Biochemist: Our target is archaeal transcription factor E, possibly just one domain of it: MVDLNDPVIKGYFINLVGEEGFKVVEKMPEGEVTDEKIAEVTGVLLNIVRRTLFILYENRLAVYRRVRDTDSGWLTYLWRLDLGNL

The starting binder is a nanobody: QVQLVESGGGSVQAGGSLRLSCAASGSISDDWDFGWFRQAPGKEREGVAALYPFMGDTYYANSVKGRFTVSLDNAKNTVYLQMNSLKPEDTALYYCAAETDERTPSGKIVTKHYWGQGTQVTVSA

Structure prediction before any mutation:
């Protein structure tokens, strides 16, 4: 279990994703969610949310799966944190 | 405001190749997604290819997979669709599309869609 109140853990995340990115890690809804929903819930700007998720993904701290809308042809990405790798 | 202008359409014999271009004017960023769609006469518009620059990902319809390639030139704000091994059934009006999200004053996120006017591709047997 990762304790986000631990100063070492908090310092790690702030260095990795910045203060605003850390709000994403702290406040991200449970389960699989879109980046838009994360931005709405956290109050963090969408472009910062997206860059945070990409950084977390590159560091194996978040995962996603793709869902295709066959009517429109666009993909939707559903994100969740994966902090067990710390 | 963003405007999308397609070019590169034309007539070609089956087996040939064409490259479509879609120039985006206005302010865009790497958070934008792009797509190519097509509509043949009397048929519904269908998604052909999509590019997701943030994710570094692409999508292709099964009917074009292996023959078409979508790409982005960030320096030119231009999306390309390379179409190889063209078939008569690829004949259609091809549209460039873009998608981005905006936060409303109430804090909701809505998706905005932008469309070009289309460029004709005709493939003769």

What is the site like?

Structural biologist: The target's helices contribute E36, E40, L46, R50 and F54, while its strands offer R66, R68 and a largely aromatic patch of Y64, W74, L75, Y77 and W79. Numbering is sequential along each chain, rather than by antibody convention. All structures and outcomes here are computed, not measured. Each mutant is compared with the reference, the best binder so far.

Biochemist: Should I prioritize R103Q when choosing which binders to make?

Structural biologist: Yes, predicted binding rises sharply, and this mutant becomes the reference. In CDR3, arginine hydrogen-bonds to the backbone of target A39 and V44; glutamine instead rests against target L45 and bonds to the backbone of L46. Binder I109 also gains contact with target L46, although binder D31 loses its backbone bond to target R50. The shorter, neutral side chain may fit this target loop better.

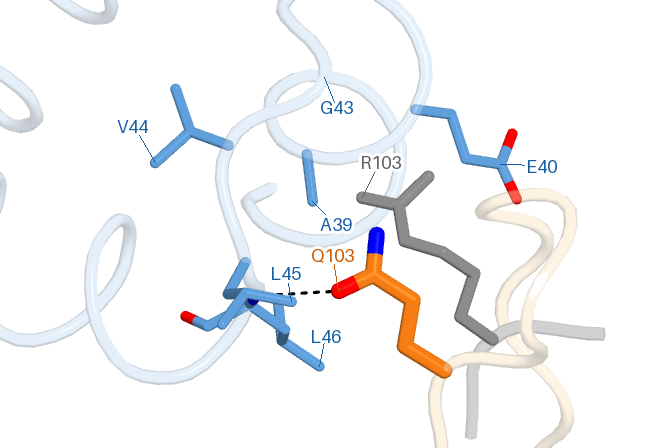
R103Q near target A39, V44, L45 and L46, with the old side chain gray, the new one orange and target residues blue. In every panel, a dashed line is a polar contact in that particular model; the discussion ignores those that don't recur across predictions.

Biochemist: True or false: Y59H changes binding very little.

Structural biologist: False; predicted binding deteriorates greatly. Both residues at this CDR2 position hydrogen-bond to target R68 and lie against R68 and L75, and binder D31 even gains a salt bridge to target R50. The contacts don't explain the loss.

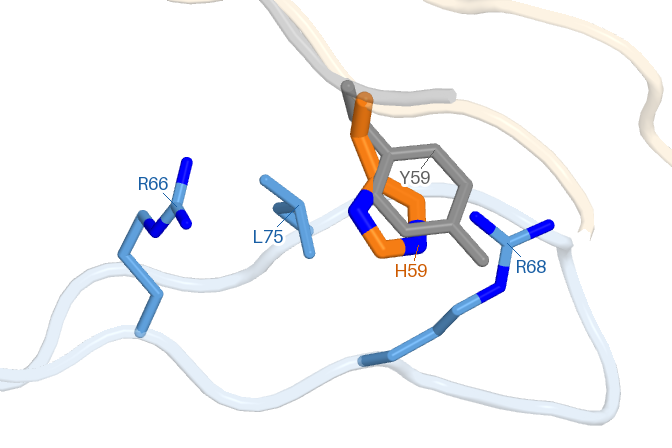
Y59H near target R66, R68 and L75.

Biochemist: Describe the change in predicted affinity from the binder edit F54E.

Structural biologist: It falls steeply. The CDR2 phenylalanine packs against the target's R50 and F54, whereas glutamate only grazes R50. A complementary charge apparently cannot replace the ring's packing.

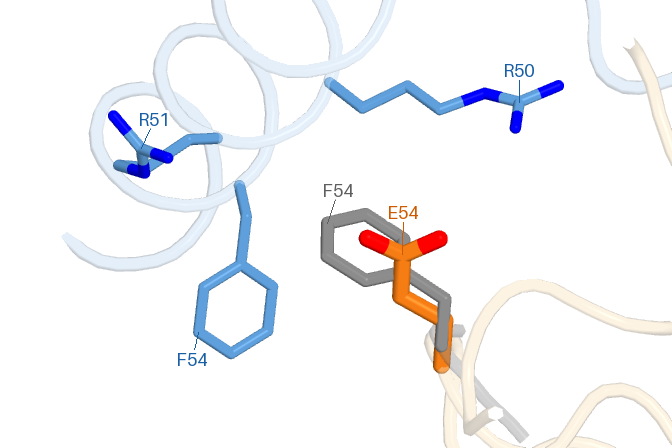
Binder F54E near target R50, R51 and F54.

Biochemist: Does Y52L give stronger binding than the reference?

Structural biologist: No, modelled binding weakens greatly. This CDR2 tyrosine contacts target W74, L75 and Y77 and hydrogen-bonds to the L75 backbone. Leucine keeps only the packing against L75, and new contacts from binder F54 and M55 seem unable to compensate.

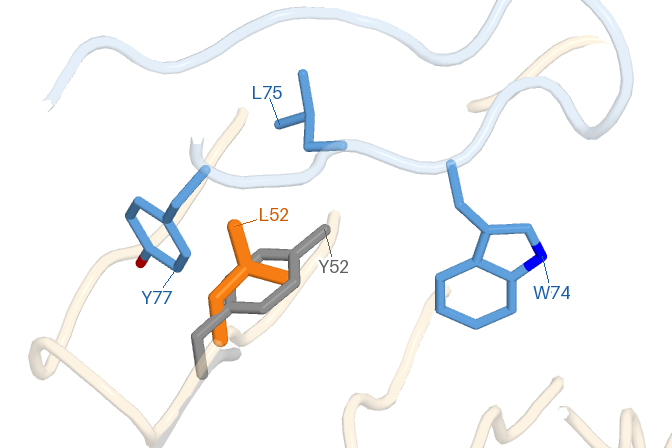
Y52L near target W74, L75 and Y77.

Biochemist: Should I prioritize the mutant combining D33F, F34W and A98G?

Structural biologist: No, predicted binding drops sharply. In the reference, D33 in CDR1 sits against target W74, which binder F34 and A98 just brush. The mutant cannot be placed reliably on the target, and no single edit can be blamed.

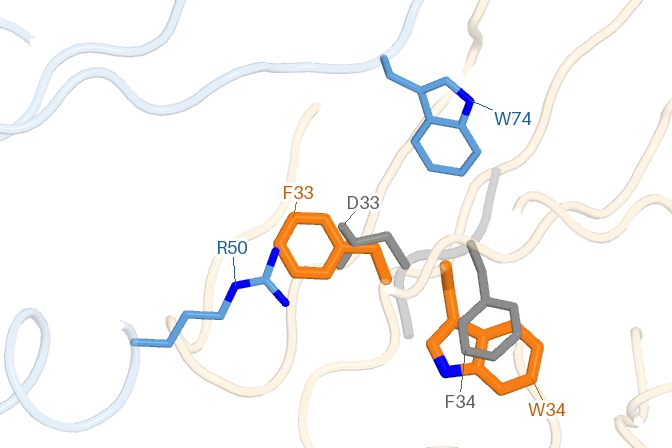
D33F and F34W near target R50 and W74.

Biochemist: True or false: M55K, D101K and I109N together make little difference.

Structural biologist: False; computed binding is far poorer, with no dependable arrangement of the complex. Binder M55 originally nestles against target Y64, Y77 and W79. In CDR3, D101 forms a salt bridge with target R50, despite lying near acidic E36, and I109 covers target E36, E40 and L46. Lost hydrophobic packing or the reversed charge could each matter.

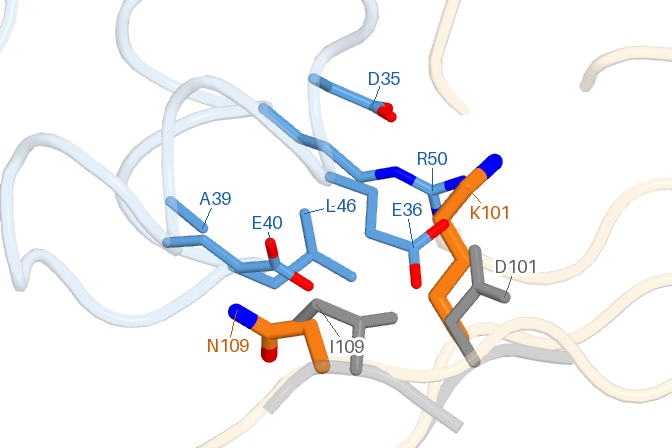
D101K and I109N near target E36, E40, L46 and R50.

Biochemist: How does predicted affinity change with binder F54D?

Structural biologist: It falls. Like glutamate, aspartate gives up the packing against target R50 and F54 and hardly reaches R50, again suggesting that the ring matters. The contacts don't show why this loss is milder.

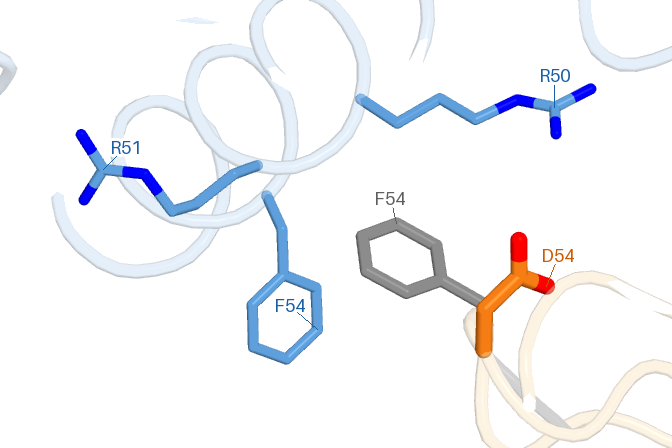
Binder F54D near target R50, R51 and F54.

Biochemist: Does Y52F strengthen binding?

Structural biologist: No, it is predicted to weaken greatly, and the binder's placement becomes uncertain. Phenylalanine keeps the ring but lacks the hydroxyl. Since leucine also fares badly, tyrosine's hydrogen bond to the backbone of target L75 is probably important.

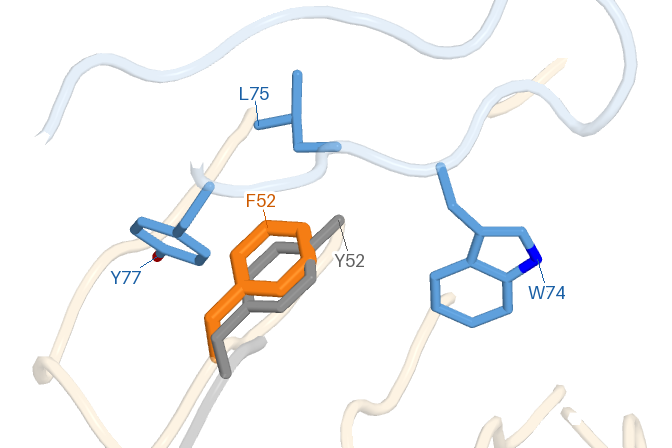
Y52F near target W74, L75 and Y77.

Biochemist: Should D31A be a priority?

Structural biologist: No, expected binding falls. Aspartate and alanine at this CDR1 position both make only marginal contact with target R50, so the contacts leave the cause open. Losing a negative charge near that arginine might contribute.

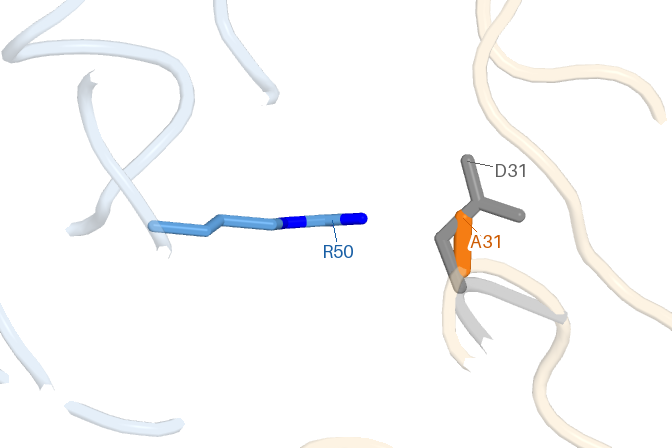
D31A near target R50.

Biochemist: True or false: D57Q leaves binding much as it is.

Structural biologist: False; predicted binding deteriorates severely, and no trustworthy complex emerges. The CDR2 aspartate makes a salt bridge with target R66 and a hydrogen bond to target Y77. Glutamine is longer and uncharged, which probably disrupts that pairing.

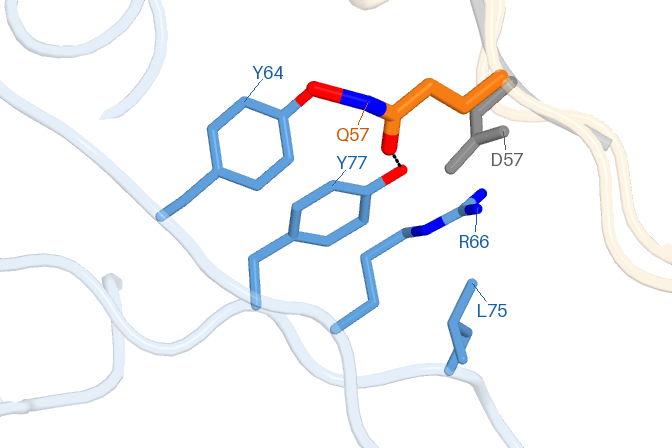
D57Q near target R66 and Y77.

Biochemist: Describe the effect of F34L, Y52K and E99I together.

Structural biologist: Predicted affinity plunges, leaving the binding geometry unresolved. All three original residues lie by target W74, though binder F34 scarcely meets it. Losing binder Y52 could suffice, given its other replacements, but this mutant doesn't separate the edits.

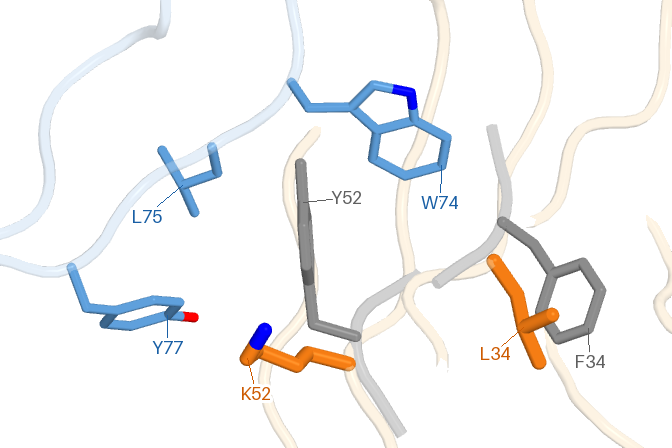
Y52K and F34L near target W74, L75 and Y77.

Biochemist: Does A98I bring stronger binding?

Structural biologist: No, modelled binding weakens. Either residue at this CDR3 position only skims target W74, so the extra bulk adds no real packing, and the contacts offer no reason for the decline.

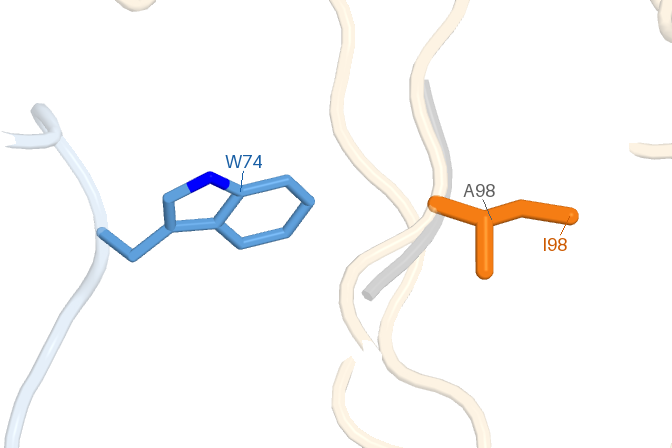
A98I near target W74.

Biochemist: Should I prioritize a binder with D33M, F54Q and I109Q?

Structural biologist: No, predicted binding falls a long way, with no convincing placement. The edits replace the binder's D33 against target W74, its F54 against target R50 and F54, and its I109 against target E36, E40 and L46. Making two hydrophobic side chains polar may be costly, but each edit's share is unknown.

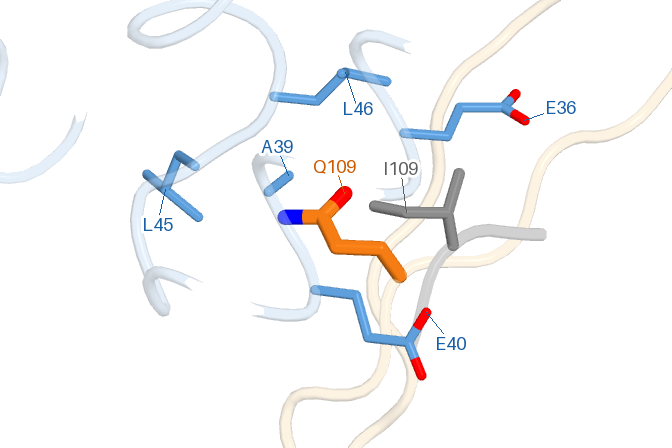
I109Q near target E36, E40 and L46.

Biochemist: True or false: E99K changes binding very little.

Structural biologist: False; predicted binding improves, and E99K joins R103Q in the reference. Both glutamate and lysine at this CDR3 position lean on target W74, while binder D101 loses its packing against target E36. A positive charge can interact favorably with a tryptophan ring, which might explain the gain, though the contacts don't establish it.

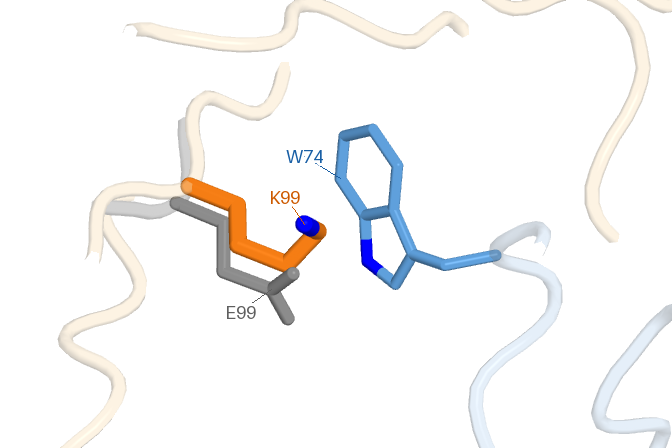
E99K near target W74.

Biochemist: What happens to predicted affinity with the binder edits F54W, M55L and T111S?

Structural biologist: It rises, and all three enter the reference. Binder W54 stays against target R50 and contacts target W79 in place of F54. L55 keeps methionine's contacts with target Y64, Y77 and W79, while S111 loses threonine's faint touch on target E36. Binder D31 regains its backbone bond to target R50, and binder D57 adds packing against target Y77. The larger ring may suit this surface, but the credit belongs to the set.

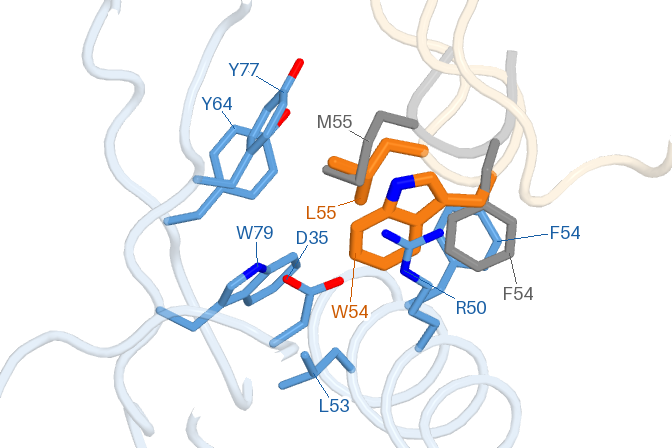
Binder M55L and F54W near target R50, F54, Y64, Y77 and W79.

Biochemist: Does K108R give stronger binding than the reference?

Structural biologist: No, predicted binding is about the same, so the edit isn't kept. Both side chains are positive and make only glancing contact from CDR3 with target E40.

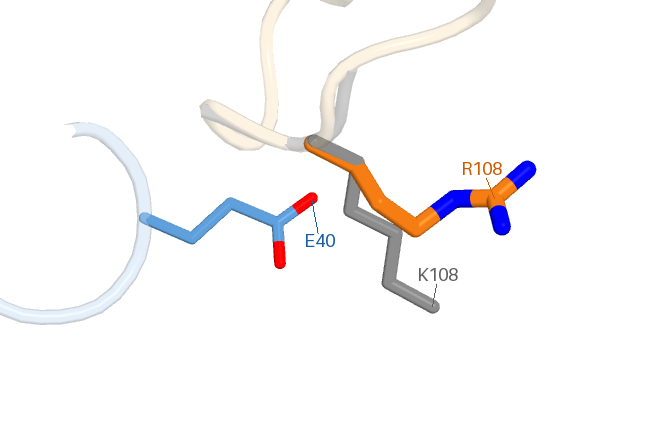
K108R near target E40.

Biochemist: Which design is best overall?

Structural biologist: The one carrying F54W, M55L, E99K, R103Q and T111S, with a confidently modelled interface and far better predicted binding than the start: QVQLVESGGGSVQAGGSLRLSCAASGSISDDWDFGWFRQAPGKEREGVAALYPWLGDTYYANSVKGRFTVSLDNAKNTVYLQMNSLKPEDTALYYCAAKTDEQTPSGKIVSKHYWGQGTQVTVSA

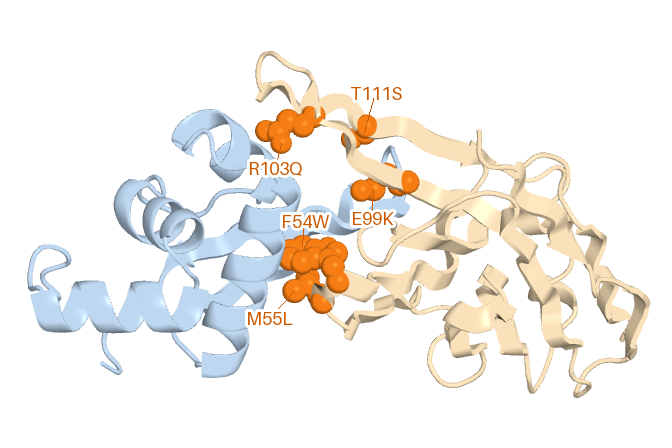
The final complex, with the target pale blue, the binder pale orange and side chains that differ from the start as orange spheres.

Biochemist: What does this target want from a binder?

Structural biologist: In CDR2, the predictions favor tyrosine at 52 to bond with the target's L75 backbone, an aromatic at 54 against target R50, and a hydrophobic residue at 55 on the aromatic patch. They also favor aspartate at 57 for target R66 and tyrosine at 59 for target R68.

In CDR3, they favor lysine at 99 beside target W74 and glutamine at 103 by target L45 and L46. Binder D101 and I109 supply a salt bridge and packing on the helical side, though neither is tested alone.

They argue against acidic residues at binder position 54, histidine at 59, extra bulk at 98, and removing the hydroxyl at 52 or the negative charge at 31 or 57.